Scientist: This site on an acylphosphatase from an unclassified Helicobacter mixes greasy and aromatic side chains with polar groups and a run of acidic residues. How does a nanobody cover the oily parts while satisfying the polar ones?

The target sequence is MTYHILATGKVQGVGFRNMTERLAKLLNLKGTVQNLENGQVEIYINADEKDLESLKASLFEGNSKSRLDKLDCKVIDDIDFEDFVVLR

The starting nanobody, numbered sequentially rather than by an antibody scheme, is EVQLVESGGGLVQPGGSLRLSCAASGRTSSIEAMAWFRQAPGQEREFVAGILWEGGATLYADSVRGRFTNSRDNSKNTLYLQMNSLRAEDTAVYYCAASLTNRIKYVLTGLGDTYWGQGTLVTVSS

Predicted starting complex, target first:
């Protein structure tokens, strides 16, 4: 399945995109992560439900600088990503 | 301005292959992503395949996964779509699109600051 995720909180300028990339690579997940102008971080990810829940739990655990308040997740029409890429 | 010219369309039997090309010219340094869309008669234009300039990552509609492959040449001014195992439902006009943004929702929809080619017809028929 393909998930569209919006992360809300202290998530920009705190290494959140790099953490997301590392977690995605550990779980062998493909997709993208990108800062939005409104302060959110946007993630597209190819995952099953089990791997999505693992990713979400790790994102909430966070790093020493981030604070994740909310993840809004929805299923979208399947798009197959070949890599995981951090976008500017 | 960016200009896009597609080529490589034609008539092919089911199970056959075609390779489409899209040549970009003009202000190509502003391109952040390129994609192929297709439109069959009576249907809405749909996303087929894309490539993000940052990281070179490719993405595909589920309906073409494993059959179609995006690539680009060394100059990054020509995008190719290798189409294998073609089916009748692949019959459409194929459009090349160049996006000035790498926001995935705009790459997938072709909305926003996007340049379009004129299209090349692919017909898959016995």
């Amino acid at each position: 399945m393909t998930y569209h995720i919006l992360a809300t909180g202290k998530v920009q300028g705190v290494g959140f995109r790099n953490m997301t990339e590392r977690l995605a690579k550990l779980l062998n997940l493909k997709g993208t992560v990108q800062n939005l102008e409104n302060g959110q971080v946007e993630i597209y990810i190819n995952a099953d439900e089990k791997d999505l829940e693992s990713l979400k739990a790790s994102l909430f655990e966070g790093n020493s600088k981030s604070r994740l308040d909310k993840l809004d997740c929805k299923v979208i029409d399947d798009i197959d990503f070949e890599d995981f890429v951090v976008l500017r | 301005e960016v200009q896009l010219v597609e080529s490589g369309g034609g008539l092919v039997q089911p199970g056959g292959s075609l390779r489409l090309s899209c040549a970009a010219s003009g202000r190509t340094s502003s391109i952040e992503a390129m994609a192929w869309f297709r439109q069959a008669p009576g249907q809405e234009r749909e996303f087929v395949a894309g490539i993000l300039w940052e990281g070179g990552a490719t993405l595909y509609a589920d309906s073409v996964r494993g059959r179609f492959t995006n690539s680009r040449d060394n100059s990054k001014n020509t995008l190719y779509l290798q189409m294998n195992s073609l089916r009748a439902e692949d019959t459409a006009v194929y459009y090349c699109a160049a996006s000035l943004t790498n926001r995935i929702k705009y790459v997938l929809t072709g909305l926003g600051d996007t340049y379009w080619g004129q299209g090349t017809l692919v017909t898959v028929s016995s």

Colleague: All structures and binding outcomes here are computational estimates, not measurements. At the start, the nanobody's CDR2 and neighbouring framework lie along the target's D78 to R88 stretch, with backbone hydrogen bonds to D80 and E82. CDR3 reaches across the strands carrying target T32, Q34, L36, E42 and Y44.

Scientist: Taking the starting design as our template, what does A57S in CDR2 do?

Colleague: Predicted binding is about the same. A57 rests against target V85, whereas serine only grazes V85 and D83, with no hydrogen bond. Elsewhere, binder E54 loses its bond to the target's R88 backbone, and binder R65 its salt bridge to D80. The template stays.

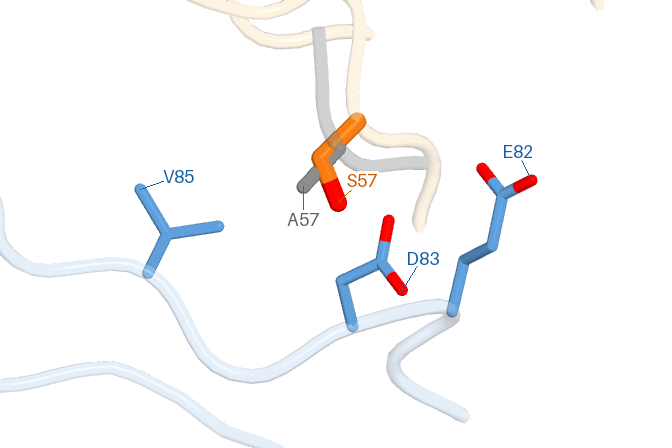
A57S near target E82, D83 and V85, with the old side chain gray, the new one orange and target residues blue. Only one of the repeated predictions is pictured each time, with dashes for its possible hydrogen bonds; the description keeps to bonds found in a majority of the models.

Scientist: And R103H, in CDR3?

Colleague: Computed binding goes down sharply. R103 lies against target L36 and forms a salt bridge with E42. Histidine, shorter and mostly neutral, does neither and touches Q34 instead, while binder I104 loses target F81. Both reach and charge probably matter.

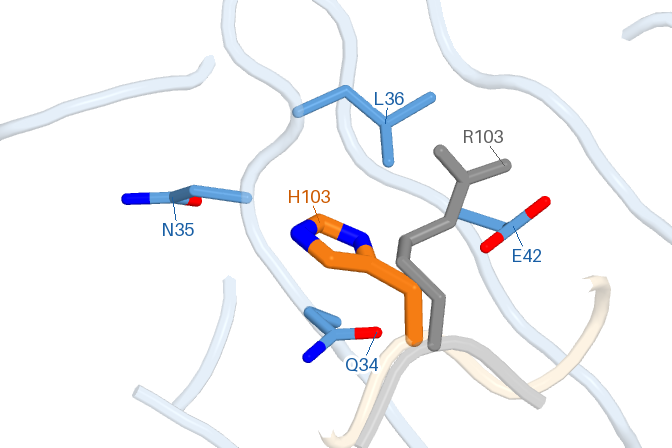
R103H with target Q34, N35, L36 and E42.

Scientist: What about L59M in CDR2?

Colleague: The modelled interface improves, making this variant the template. Methionine covers target I79 and F81, just as leucine does. Its flexible chain may fit them better, but the contacts don't explain the gain: binder L52, E54 and Y60 actually lose interactions with L87, R88 and E82, respectively.

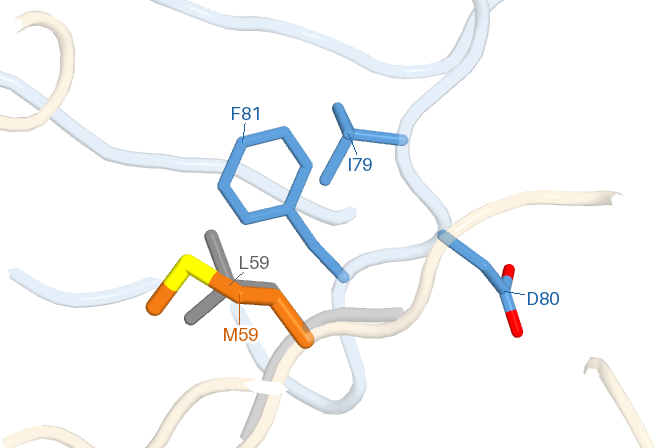
L59M with target I79, D80 and F81.

Scientist: Suppose A57S is made on this template.

Colleague: Now it is expected to help, and it is carried forward. Here alanine only brushes target E82 and V85, while serine hydrogen-bonds to D83. That bond, absent in the earlier serine variant, plausibly explains why the same mutation fares differently alongside M59.

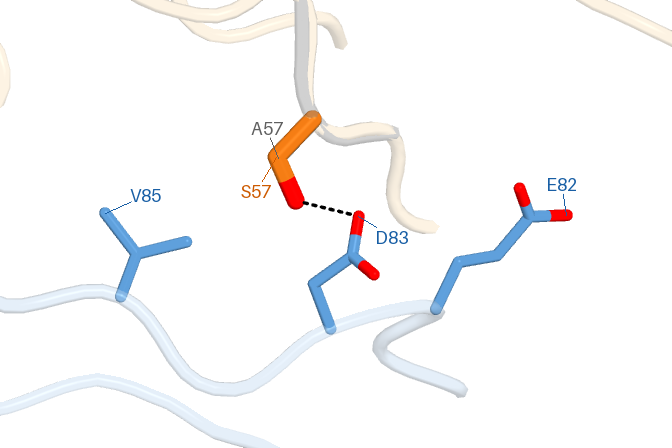
A57S on the M59 template, with target E82, D83 and V85.

Scientist: How does I104K in CDR3 fare?

Colleague: Predicted binding is far weaker. I104 nestles among target T32, Y44, F81 and L87, and with lysine the complex cannot be placed reliably. Burying a charge in that largely nonpolar patch is probably costly.

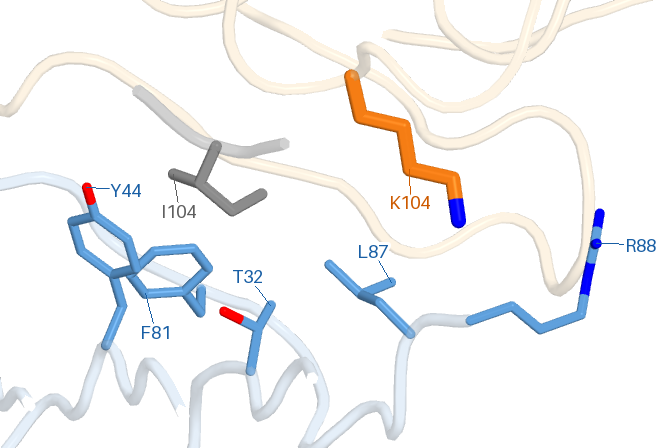
I104K laid onto the template's pose, with target T32, Y44, F81, L87 and R88.

Scientist: What happens with R103Q?

Colleague: The modelled interface deteriorates badly. Glutamine merely skims target Q34 and L36, the E42 salt bridge is gone, and binder I104 again loses F81. Like histidine, it suggests that polarity cannot replace arginine's long, charged arm.

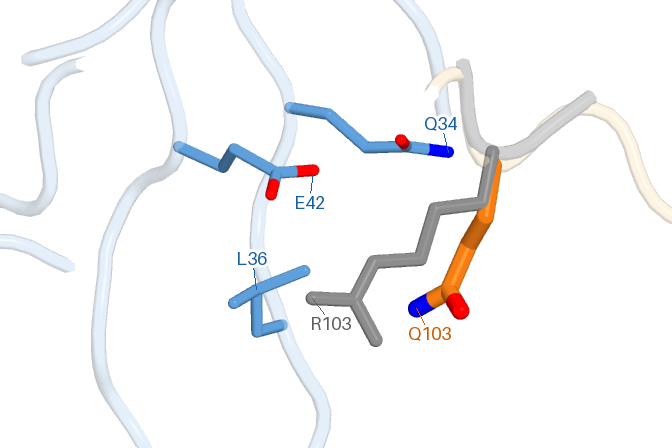
R103Q with target Q34, L36 and E42.

Scientist: And I104T?

Colleague: It is expected to hurt a great deal. Threonine keeps target Y44 and F81 and hydrogen-bonds to T32, but gives up L87, and binder N102 loses its bond to Q34. The new bond apparently cannot repay the lost hydrophobic surface.

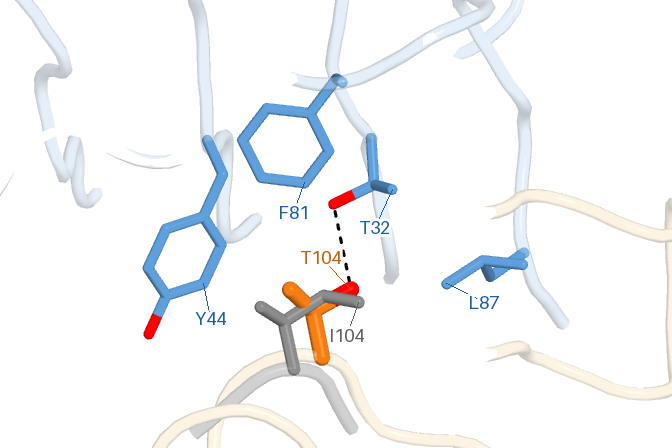
I104T with target T32, Y44, F81 and L87.

Scientist: Back in CDR2, what does L52K do?

Colleague: Computed binding goes down steeply. In this template L52 leans on target V85, and the lysine variant has no dependable docking arrangement. A charged tip likely suits that greasy neighbour poorly.

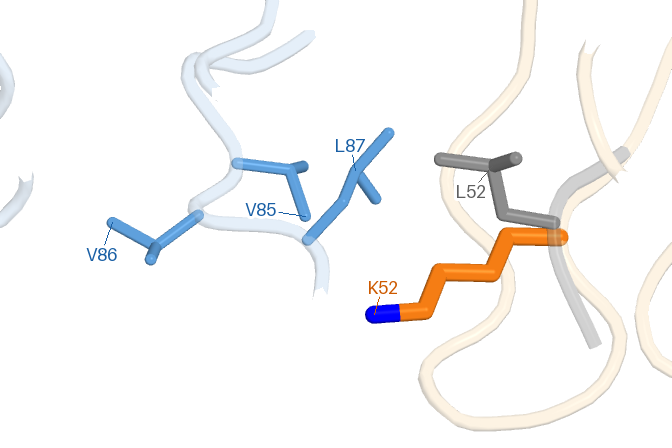
L52K laid onto the template's pose, with target V85, V86 and L87.

Scientist: How about E54D, in the same loop?

Colleague: Predicted binding is essentially unchanged, so E54 stays. Glutamate only just reaches target R88, and the shorter aspartate makes no lasting contact. Opposite charges may look attractive, but this pair seems to contribute little.

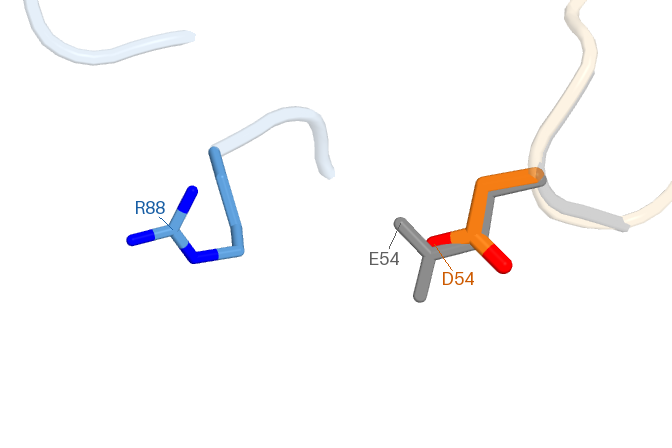
E54D with target R88.

Scientist: And L52R?

Colleague: Predicted binding is much weaker. Leucine's contact with target V85 gives way to a complex whose arrangement is uncertain, as with lysine. The target's nearby acidic stretch does not appear to make a positive charge welcome here.

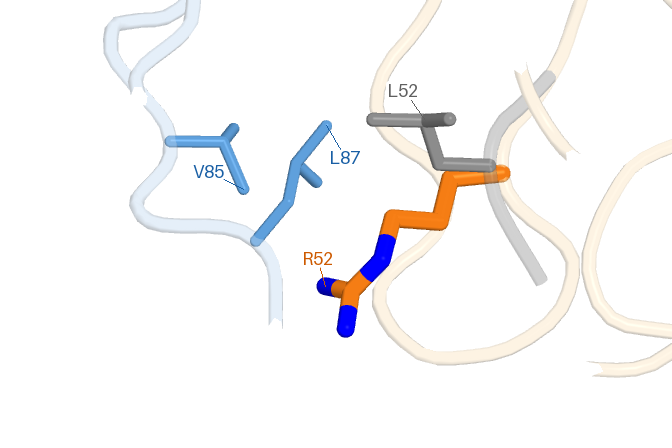
L52R laid onto the template's pose, with target V85 and L87.

Scientist: What comes of S57N?

Colleague: The modelled interface deteriorates. Asparagine trades serine's hydrogen bond to target D83 for bonds to the G31 and D83 backbone, and presses against D83 and V85. Binder L52 also regains L87. These additions don't explain the decline, though a larger amide may be harder to accommodate and strip of water.

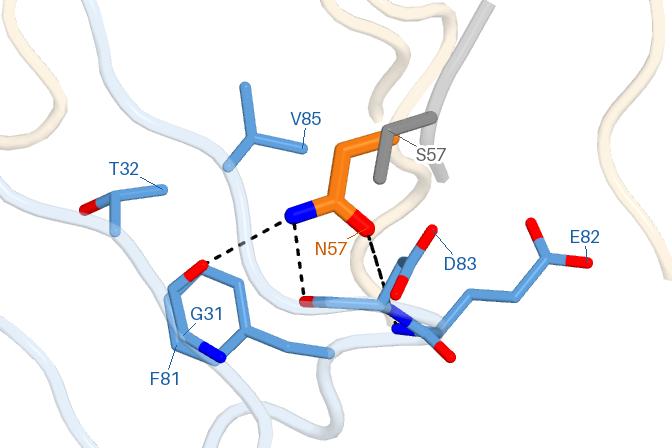
S57N with target G31, T32, F81, E82, D83 and V85.

Scientist: What does I104F give?

Colleague: Computed binding goes down a long way. Phenylalanine retains target T32, Y44, F81 and L87, and the binder backbone at 102 and 104 gains hydrogen bonds to Q34. The contacts alone don't account for this. Perhaps a broad, flat ring fits poorly where branched isoleucine sits well.

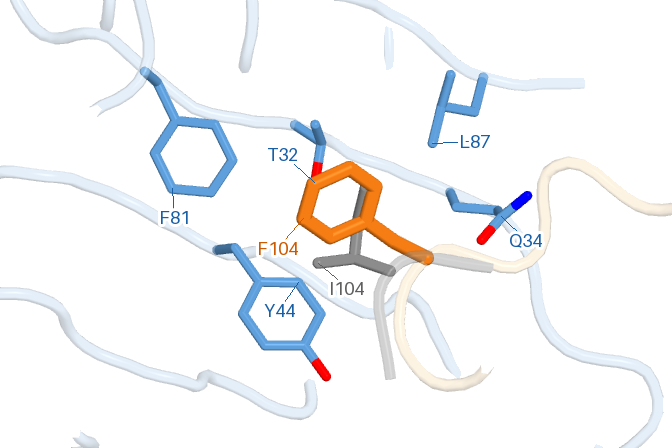
I104F with target T32, Q34, Y44, F81 and L87.

Scientist: And L52W?

Colleague: That is expected to hurt, though less than lysine or arginine. Tryptophan touches target L87 in place of V85, while binder I104 loses T32 and L87. The bulky ring may be crowding CDR3 out of its seat.

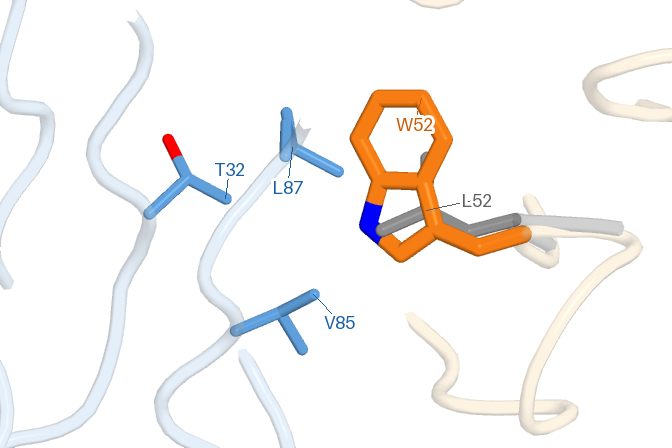
L52W with target T32, V85 and L87.

Scientist: Where does N102E, in CDR3, leave us?

Colleague: With weaker predicted binding. Glutamate keeps asparagine's contact with target L87 but not its hydrogen bond to Q34. Binder I104 loses F81, although binder D62 gains a backbone bond with D78. A neutral amide, which can both donate and accept hydrogen bonds, seems the better partner for Q34.

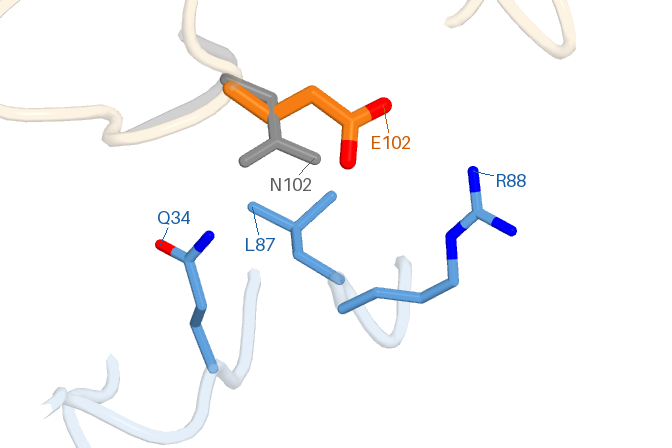
N102E with target Q34, L87 and R88.

Scientist: What about two mutations together, M59F/V107I?

Colleague: Computed binding goes up, and both enter the template. F59 covers target I79 and F81, as methionine does, and binder L52 picks up L87. Position 107 in CDR3 has no persistent target contact with either side chain. An aromatic ring could suit that hydrophobic surface, but isoleucine could also shape the loop, so neither mutation can be credited alone.

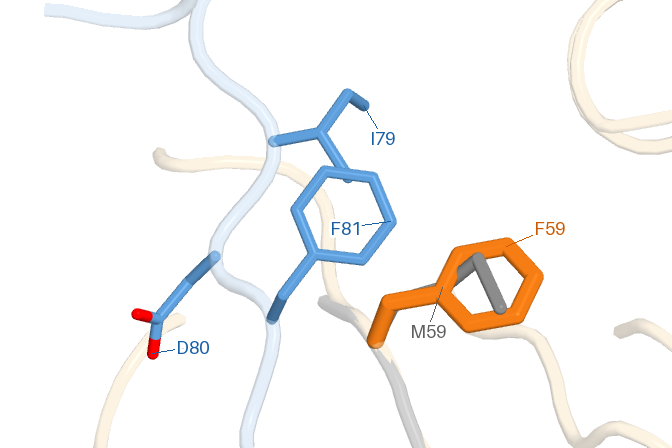
M59F, from the M59F/V107I variant, with target I79, D80 and F81.

Scientist: How does F59H compare?

Colleague: The modelled interface deteriorates markedly, although histidine still meets target I79 and F81. With the same partners, the likely difference is chemical: leucine, methionine and phenylalanine are nonpolar, whereas histidine brings ring nitrogens that need water or hydrogen bonds.

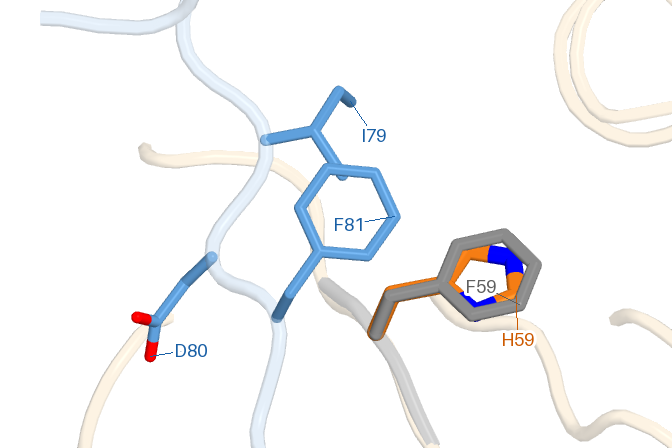
F59H with target I79, D80 and F81.

Scientist: And F59S/R103L?

Colleague: Predicted binding is far weaker, and no trustworthy placement emerges. Serine removes the ring that covers target I79 and F81, while leucine removes the charge that pairs with E42. Either could be damaging, and this variant cannot separate them.

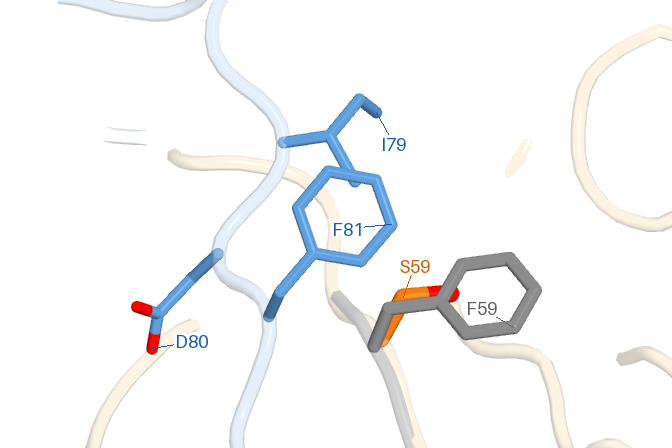
F59S, from the F59S/R103L variant laid onto the template's pose, with target I79, D80 and F81.

Scientist: What is the result of I104S?

Colleague: Computed binding goes down heavily, leaving the docking uncertain. Small, polar serine probably cannot fill the space isoleucine occupies among target T32, Y44, F81 and L87, which agrees with the threonine result.

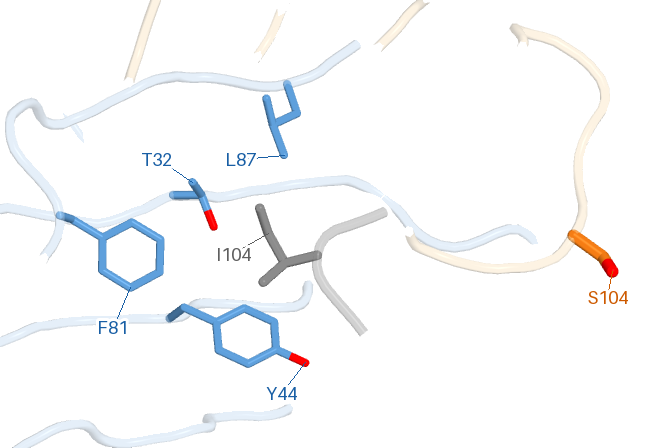
I104S laid onto the template's pose, with target T32, Y44, F81 and L87.

Scientist: What about E32Y, in CDR1?

Colleague: It is expected to hurt substantially. Binder E32 has no stable target contact, whereas tyrosine hydrogen-bonds to target Q34. The binder backbone at 102 and 104 also bonds to Q34, and binder L108 reaches Y44. But binder L52 loses V85 and L87, and T58 loses its backbone pairing with E82. The gains around CDR3 seem to come at the expense of CDR2.

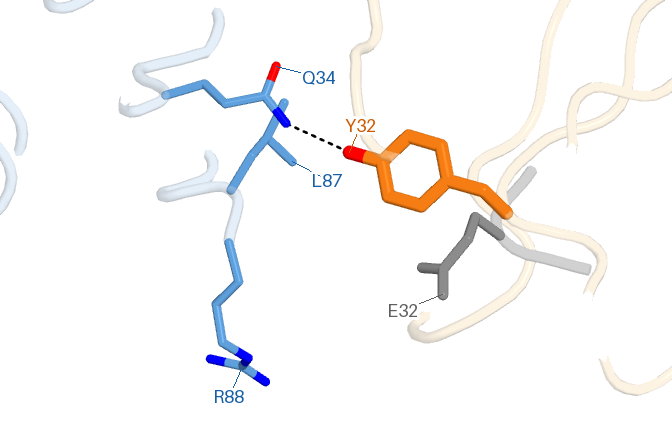
E32Y with target Q34, L87 and R88.

Scientist: Which design comes out best overall?

Colleague: The one carrying A57S/L59F/V107I relative to the start, with position 59 arriving by way of methionine. Its predicted binding is far stronger than the starting nanobody's, and its interface is modelled with confidence.

Its sequence is EVQLVESGGGLVQPGGSLRLSCAASGRTSSIEAMAWFRQAPGQEREFVAGILWEGGSTFYADSVRGRFTNSRDNSKNTLYLQMNSLRAEDTAVYYCAASLTNRIKYILTGLGDTYWGQGTLVTVSS

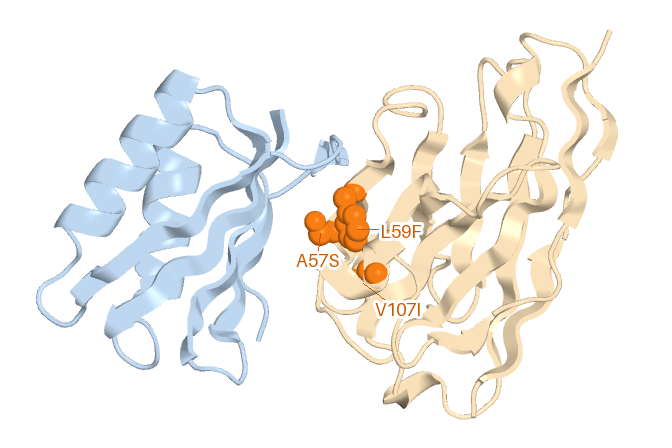
The final complex, with the target pale blue, the binder pale orange and side chains that differ from the start as orange spheres.

Scientist: So what does this target want from a binder?

Colleague: The predictions favor well-fitted hydrophobic side chains at its centre. That means isoleucine at binder 104 among target T32, Y44, F81 and L87, leucine at 52 against V85 and L87, and a nonpolar residue at 59 over I79 and F81. Methionine outdoes leucine there, and phenylalanine, accompanied by I107, does best. Binder F47 and L108 also cover I79, though neither is varied here.

Around that core, the predictions favor specific polar partners: binder R103 lying along target L36 to pair with E42, N102 bonding to Q34, and a small serine at 57 where it can reach D83. The backbones of binder T58, Y60 and D62 pair with target E82, D80 and D78. Binder 54 accepts either acidic residue.

They argue against positive charge at 52 or 104, polar residues at 59 or 104, large rings at 52 or 104, an acid at 102, and giving up arginine at 103. Extra hydrogen bonds are no guarantee either: asparagine at 57, phenylalanine at 104 and tyrosine at 32 all add them, yet predicted binding is weaker each time.